Researcher: How can an antibody cover exposed hydrophobic side chains while satisfying the acidic groups around them? This largely helical site on ribonuclease VapC from Actinomycetes poses that problem.

The target: MSRWYLDTSAALKLLVEEAESTALAQAIDDESPRLAASWLLETELRRASNRDPELTQHKVSEFLDGISLYEVPASLFREAGLLPGPNLRSLDALHLATAVRLGVDALVAYDLRLQSAARAVGVHVIAPA

The starting antibody Fv: VH: QVQLQESGPGLVKPSETLSLTCTVSGFLAYLHRWHWVRQAPGKGLEWLGVISRNGKTGYNTPFTSRLTISVDTSKNQFSLKLSSVTAADTAVYYCARSMFGYFDHWGQGTLVTVSS VL: EIVLTQSPDFQSVTPKEKVTITCRASQSVRRSLHWYQQKPDQSPKLLIKHATKLESGIPSRFSGSGSGTDFTLTINSLEAEDAATYYCQQSVGYPFTFGQGTKLEIK

Predicted structure:
Amino acid sequence: MSRWYLDTSAALKLLVEEAESTALAQAIDDESPRLAASWLLETELRRASNRDPELTQHKVSEFLDGISLYEVPASLFREAGLLPGPNLRSLDALHLATAVRLGVDALVAYDLRLQSAARAVGVHVIAPA
Amino acid sequence: QVQLQESGPGLVKPSETLSLTCTVSGFLAYLHRWHWVRQAPGKGLEWLGVISRNGKTGYNTPFTSRLTISVDTSKNQFSLKLSSVTAADTAVYYCARSMFGYFDHWGQGTLVTVSS
Amino acid sequence: EIVLTQSPDFQSVTPKEKVTITCRASQSVRRSLHWYQQKPDQSPKLLIKHATKLESGIPSRFSGSGSGTDFTLTINSLEAEDAATYYCQQSVGYPFTFGQGTKLEIK
Repeated sequence: MSRWYLDTSAALKLLVEEAESTALAQAIDDESPRLAASWLLETELRRASNRDPELTQHKVSEFLDGISLYEVPASLFREAGLLPGPNLRSLDALHLATAVRLGVDALVAYDLRLQSAARAVGVHVIAPA
Repeated sequence: QVQLQESGPGLVKPSETLSLTCTVSGFLAYLHRWHWVRQAPGKGLEWLGVISRNGKTGYNTPFTSRLTISVDTSKNQFSLKLSSVTAADTAVYYCARSMFGYFDHWGQGTLVTVSS
Repeated sequence: EIVLTQSPDFQSVTPKEKVTITCRASQSVRRSLHWYQQKPDQSPKLLIKHATKLESGIPSRFSGSGSGTDFTLTINSLEAEDAATYYCQQSVGYPFTFGQGTKLEIK
């Protein structure tokens, strides 16, 4: 069974209906992967609920029940800081470092900078649209 | 395209258990939620409960003591059992699917009559 | 539990008129409010999702508005095929609830 890592932008497309949501949901249904993320995703989604009237705390909780959440230990912070991509943001670097540590089969990401950095370190990127 | 189909007895005696199964074409995707909704003759829609692929349930408050929803992922089915039925439980029963809070697919509905 | 109250319960309408149906929630449902059409002996059909977004395949004469507690479904030029019962439904959390319904009939 494949393991796919979700960054926050990908997770939001499964919670708030956007242009790519149908294609992403279909890709997940077709492959039936185990969905993984770091505990950073929980914080990011719950904060997003405060800003988006279509996203409730109930939806976030229900979604996270289906996701394997992994800790970001201290050792990953150094690895995230050393990732390529001069414009890669720190939270995205932590997501990518977690995906690398987990040995995921794919990273689901829609941010071009995160996609570039992931490919540079040999992580397969998917962005169904 | 997903299709949902309700099945089960159309007649149930008072005090017995109403039992229905919803068969899903394709598979029970784990990002979706699987619901039972009913409609008594001439009345409005009433949400009964929900189940996830992982078996996690939520029930409408009046039904918490009588309602059991279960899932069988190997058969792509989820089921409803409503115990101790009375004539008030006579209704068309629908299964339905949601992902973003709205019901994007419904079964065609099955009438269950509670009568001696 | 969040109670959804629709108005009117029933309306007899003339073709080509503008029809407005309201749904009021007992507490904020933000934009997690959806509208369905149900014709006799049929399953409900989704019209509007997330208060304002028209579902694919639904005629553009249908529109929705509102957020929080007050919501409106509008049919801008009623057609004979629009005679049906209309329901609002909230999904801010479980239990999901429906309005009591609004029946539209053609004069």

Modeller: Every structure and binding effect here, however plausible, is computed rather than measured. Numbering is sequential along each chain. Antibody residues are labelled heavy or light; all others are the target's. Each variant is compared with the template, the best design so far.

Researcher: Take heavy R33H with light R30F. Heavy Arg33 salt-bridges Glu62; light Arg30 touches Pro53 and hydrogen-bonds to the Ser49 and Leu55 backbones. Better, worse or a tie?

Modeller: Better, by prediction, so it becomes the template. Heavy His33 hydrogen-bonds to Glu62, and light Phe30 lies against Pro53 and Glu54. Glu54 also trades a salt bridge with light Lys53 for hydrogen bonds with light Ser32. Either mutation could be responsible.

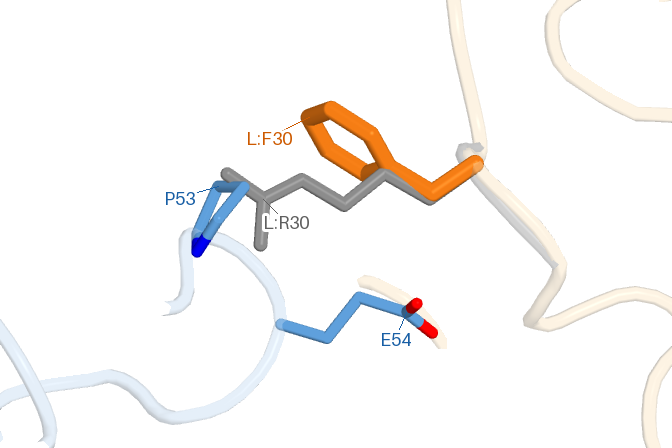
Light R30F by target Pro53 and Glu54, with the old binder overlaid on the new pose (old side chain gray, new orange, target blue). Here and below, any dashes link polar atoms that lie close in one sampled model; the discussion ignores those that don't recur across predictions.

Researcher: How does heavy N54R with heavy F100K compare? Heavy Asn54 grazes Asp65, while heavy Phe100 covers Leu14, Leu15, Val16, Glu17 and Ser21.

Modeller: Its predicted affinity falls far short. No reliable pose emerges, though burying a charge on that hydrophobic patch is plausibly costly.

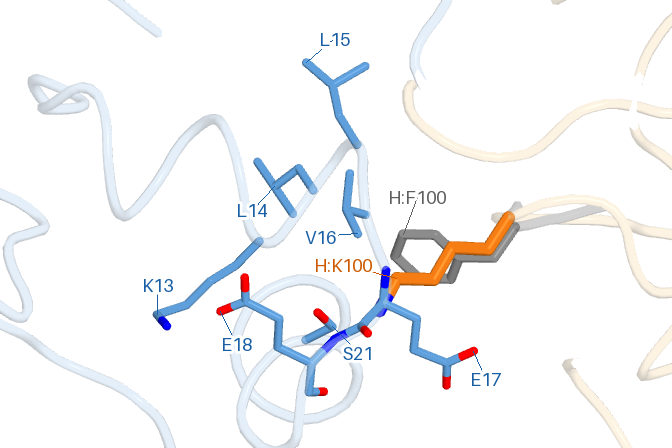
Heavy F100K overlaid on the template's pose, near target Lys13 through Glu18 and Ser21.

Researcher: Is heavy Y102K with light F30I deleterious? The tyrosine hydrogen-bonds to Glu17; the phenylalanine contacts Pro53 and Glu54.

Modeller: Yes, deleterious in the model. Heavy Lys102 salt-bridges Glu17 and light Ile30 keeps both contacts, but heavy Leu31 leaves Ile28. The lost rings may fit better than their replacements.

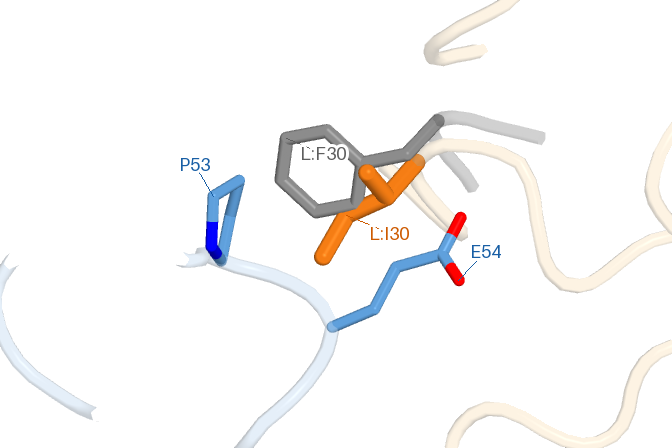
Light F30I beside target Pro53 and Glu54.

Researcher: With heavy H32R, heavy K56N and light G93P, is binding more or less avid? The histidine skims Asp29, the lysine salt-bridges Asp65, and the glycine has no stable contact.

Modeller: More avid, as computed, and all three carry forward. Heavy Arg32 salt-bridges Asp29, which heavy Ala29 now touches. Heavy Asn56 hardly reaches Asp65, and light Pro93 stays unengaged. The new bridge may outweigh the lost one, though the proline could also stiffen its loop.

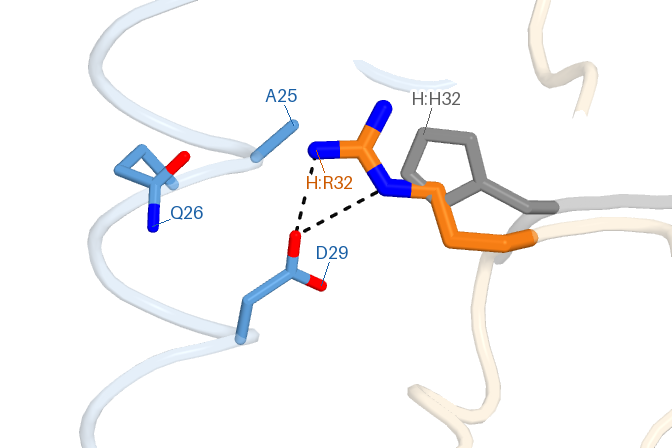
Heavy H32R with target Ala25, Gln26 and Asp29.

Researcher: Could heavy H33F with heavy F100M weaken the interaction? They replace a hydrogen-bond partner of Glu62 and the ring over Leu14 through Glu17 and Ser21.

Modeller: Yes, the predicted weakening is large. Heavy Phe33 touches Glu62 without hydrogen bonding, heavy Met100 misses Ser21, and heavy Tyr102 loses its bond to Glu17. Poorly satisfied carboxylates probably contribute.

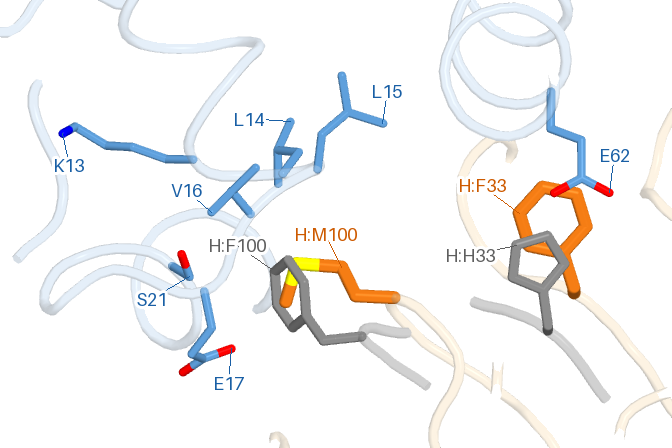
Heavy F100M and H33F with target Lys13 through Glu17, Ser21 and Glu62.

Researcher: Heavy R32K changes an Asp29 salt-bridge partner, and light V29L a residue without lasting contact. Better, worse or a tie?

Modeller: Worse, by prediction. Heavy Lys32 keeps the bridge, but heavy Ala29 leaves Asp29 and light Ser32 loses its Glu54 hydrogen bonds. Arginine's broader charged group may fit better, or the leucine may shift its loop.

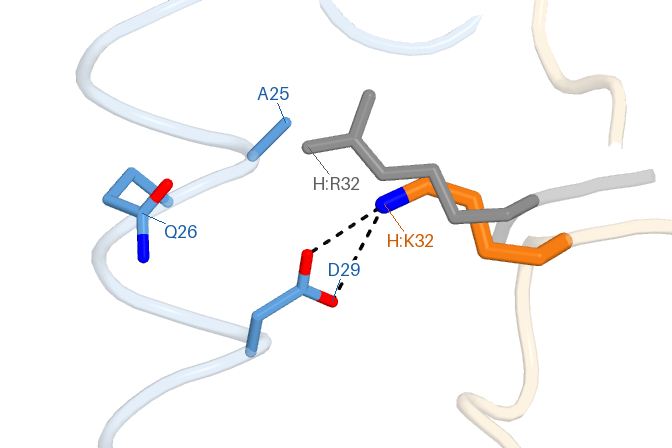
Heavy R32K near target Ala25, Gln26 and Asp29.

Researcher: How does heavy M99W with light F30N compare? The methionine rests on Leu14 and Ala25, the phenylalanine on Pro53 and Glu54.

Modeller: It falls far below the template in modelled affinity. Heavy Trp99 retains only Ala25, and light Asn30 just brushes Pro53. Both shed packing, which likely explains the drop.

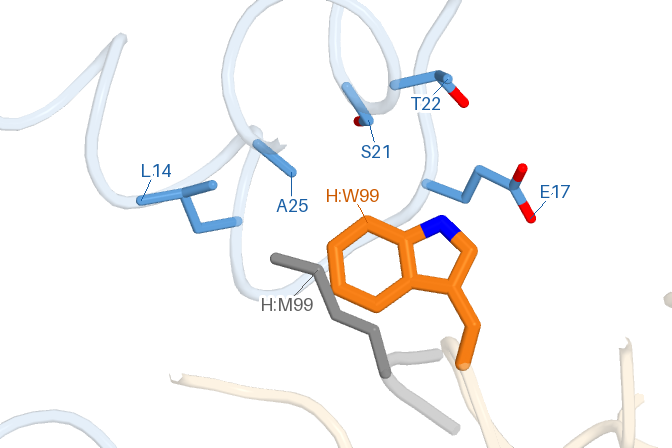
Heavy M99W among target Leu14, Ser21, Thr22 and Ala25.

Researcher: Is light K49N with light H50A deleterious? The framework lysine salt-bridges Glu17, and the histidine hydrogen-bonds to it.

Modeller: Yes, severely so in the prediction. Light Asn49 scarcely reaches Glu17 and light Ala50 disengages, presumably leaving that charge poorly compensated.

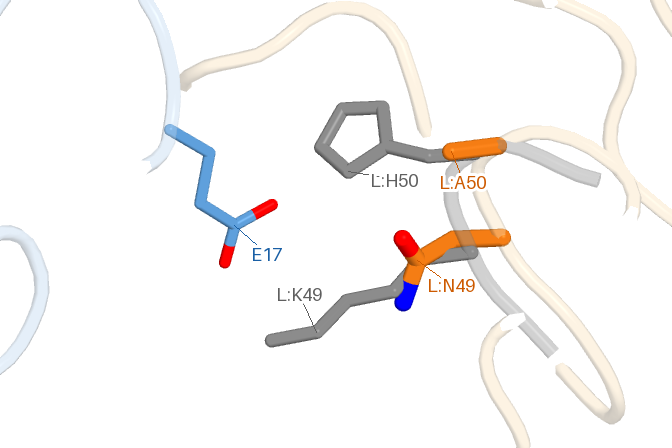
Light K49N and H50A around target Glu17.

Researcher: Consider heavy Y102R, light F30N and light R31P. The old residues respectively bond to Glu17, cover Pro53 and Glu54, and graze Glu54. More or less avid?

Modeller: Far less avid, as modelled. Heavy Arg102 salt-bridges Glu17 and light Pro31 still grazes Glu54, but light Asn30 disengages and light Ser32 loses its hydrogen bonds. Again, charge may not replace tyrosine's packing, although the accompanying mutations cloud that inference.

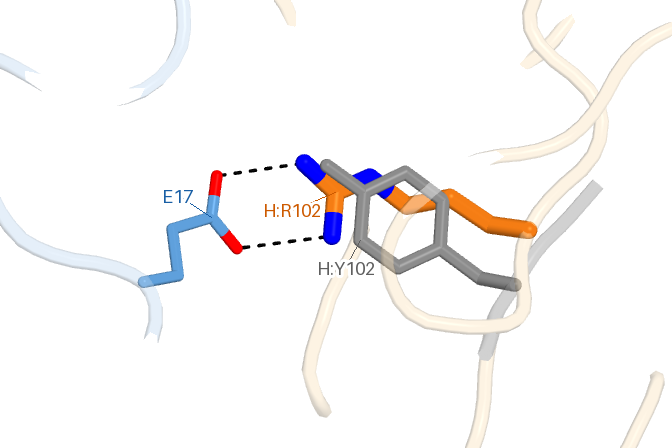
Heavy Y102R beside target Glu17.

Researcher: Could heavy L31G, light S32M and light S91T weaken binding? Heavy Leu31 nestles against Leu14, Ile28 and Phe63; light Ser32 bonds to Glu54; light Ser91 skims Lys59.

Modeller: Yes, they are expected to weaken it greatly. Heavy Gly31 loses all those contacts, light Met32 merely leans on Glu54, and light Thr91 changes little. Uncovering the hydrophobic cluster is a likely cost.

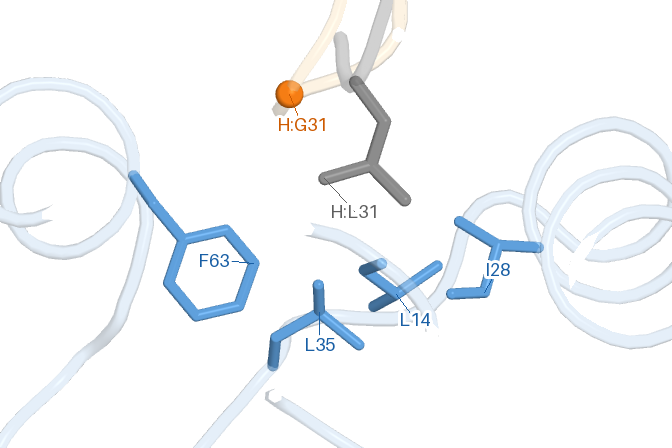
Heavy L31G with target Leu14, Ile28, Leu35 and Phe63.

Researcher: Heavy Y30F, heavy Y102A and light R31S replace residues that touch Leu35, bond to Glu17 and graze Glu54, respectively. Better, worse or a tie?

Modeller: Far worse, by prediction. Heavy Phe30 adds Leu14, Ile28, Asp29 and Phe63 contacts, and light Ser31's backbone bonds to Glu54. Heavy Ala102, however, loses Glu17, which may outweigh those gains.

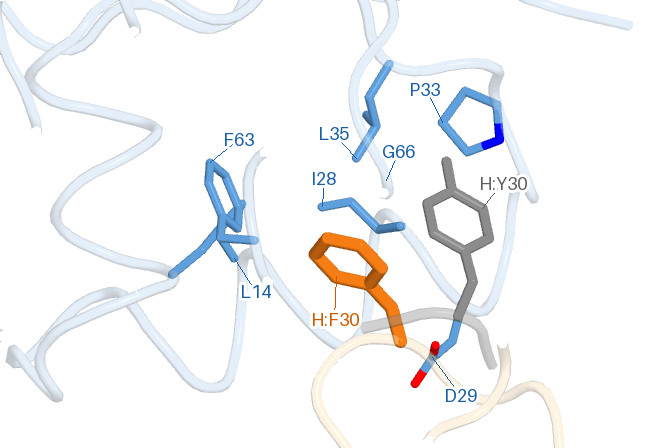
Heavy Y30F among target Leu14, Ile28, Asp29, Leu35 and Phe63.

Researcher: How do light K49S, H50K and S91Q together compare? The first two positions hold Glu17; the third brushes Lys59.

Modeller: Predicted affinity falls short of the template's. Light Ser49 and light Gln91 make no stable contact, and light Lys50 only skims Glu17 and Glu54. Light Lys53 picks up a Glu17 salt bridge, perhaps compensating partly.

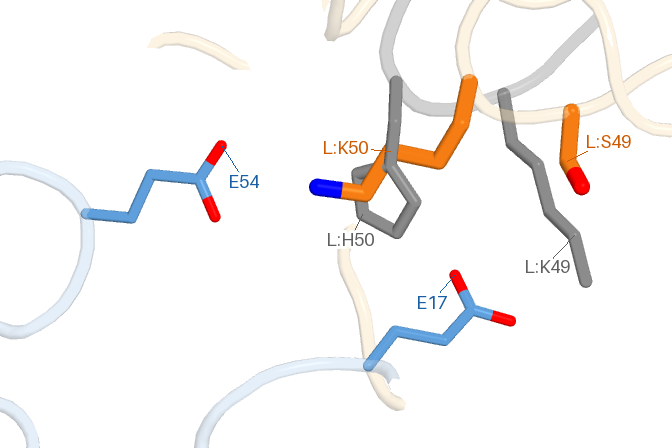
Light H50K and K49S with target Glu17 and Glu54.

Researcher: Is heavy A29S with heavy Y30F deleterious? The alanine touches Asp29, the tyrosine Leu35.

Modeller: No, it is predicted to be advantageous and becomes the template. Heavy Ser29 hydrogen-bonds to Asp29, while heavy Phe30 settles against Leu35, Phe63 and Gly66. Both plausibly suit their surroundings, which suggests that heavy Y30F's earlier setback comes from its companions.

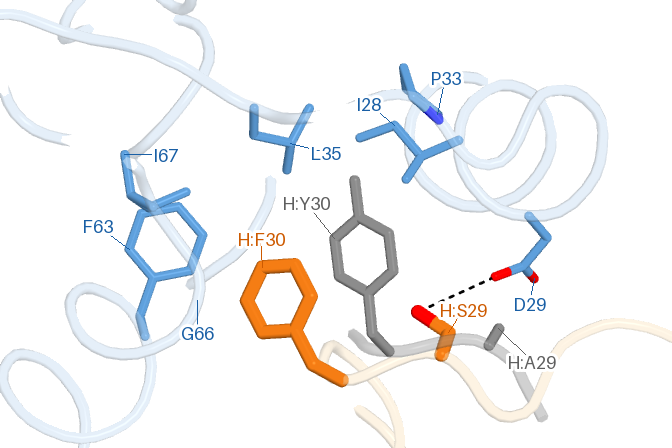
Heavy Y30F and A29S near target Asp29, Leu35, Phe63 and Gly66.

Researcher: Heavy R97Q replaces another Asp29 salt-bridge partner, and heavy F100Y alters the ring over Leu14 and its neighbours. More or less avid?

Modeller: Less avid, as computed. Heavy Tyr100 keeps the packing and adds a hydrogen bond to the Lys13 backbone, but heavy Gln97 loses Asp29. The missing bridge is the likelier cause, though burying a hydroxyl may also cost something.

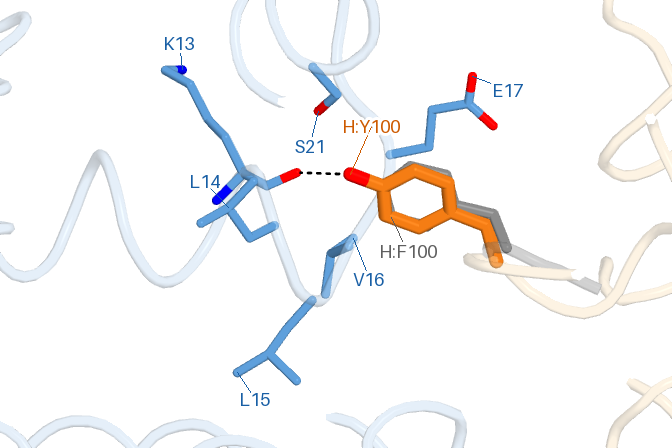
Heavy F100Y against target Lys13 through Glu17 and Ser21.

Researcher: Could heavy R32H, heavy M99L and light F30R weaken binding? The arginine bridges to Asp29, the methionine contacts Leu14 and Ala25, and the phenylalanine lacks stable contact in this template.

Modeller: Yes, weaker binding is predicted. Heavy His32 and heavy Leu99 hardly reach their partners, and light Arg30's new bond to the Pro53 backbone apparently cannot compensate.

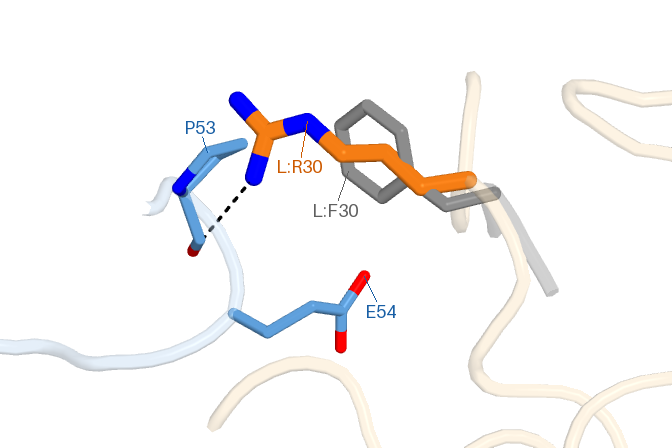
Light F30R beside target Pro53 and Glu54.

Researcher: Take heavy F27Y, F30L and L31K. Heavy Phe27 touches Ser32 of the target; heavy Phe30 covers Leu35, Phe63 and Gly66; heavy Leu31 meets Leu14, Ile28 and Phe63. Better, worse or a tie?

Modeller: Far worse in the model. Heavy Tyr27 keeps its contact, but heavy Leu30 retains only Gly66 and heavy Lys31 disengages. A smaller side chain and a charged one probably leave the hydrophobic cluster uncovered.

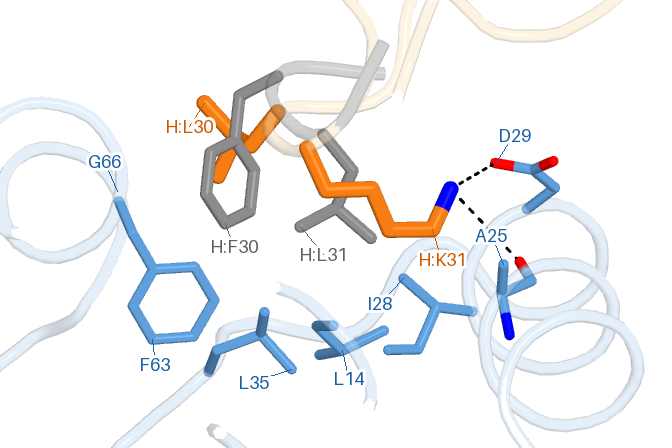
Heavy L31K and F30L with target Leu14, Ile28, Leu35, Phe63 and Gly66.

Researcher: Which design is best overall?

Modeller: The one carrying heavy A29S, Y30F, H32R, R33H and K56N with light R30F and G93P. It is predicted to bind far better than the start, with a confidently modelled interface.

Its sequence: VH: QVQLQESGPGLVKPSETLSLTCTVSGFLSFLRHWHWVRQAPGKGLEWLGVISRNGNTGYNTPFTSRLTISVDTSKNQFSLKLSSVTAADTAVYYCARSMFGYFDHWGQGTLVTVSS VL: EIVLTQSPDFQSVTPKEKVTITCRASQSVFRSLHWYQQKPDQSPKLLIKHATKLESGIPSRFSGSGSGTDFTLTINSLEAEDAATYYCQQSVPYPFTFGQGTKLEIK

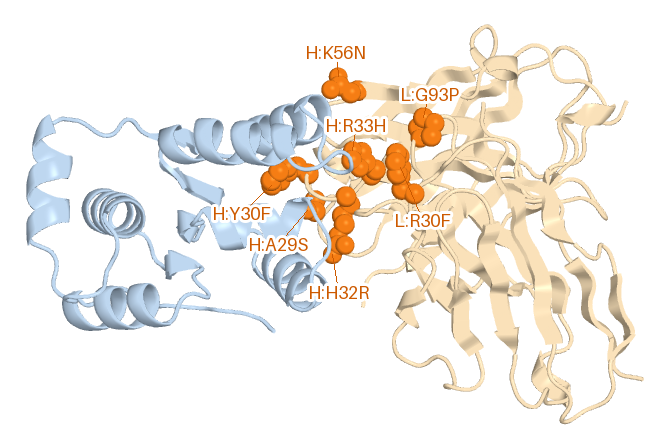
The final complex, with the target pale blue, the binder pale orange and side chains that differ from the start as orange spheres.

Researcher: What does this target want from a binder?

Modeller: The predictions favor a hydrophobic centre: heavy Phe30 and heavy Leu31 over Leu14, Ile28, Leu35 and Phe63, flexible heavy Met99 against Leu14 and Ala25, and aromatic heavy Phe100 across Leu14 through Glu17.

Around it, they favor well-fitted partners for three carboxylates. Asp29 takes arginines at heavy 32 and 97 and a hydroxyl at heavy 29. Glu17 takes heavy Tyr102, light Lys49 and light His50, while Glu62 takes a hydrogen bond from heavy His33.

They disfavor shrinking or charging the centre, stripping those acids of partners, and assuming that any positive charge can replace a snug hydrogen-bonding ring. Because the mutations come in groups, each single-position preference remains an inference.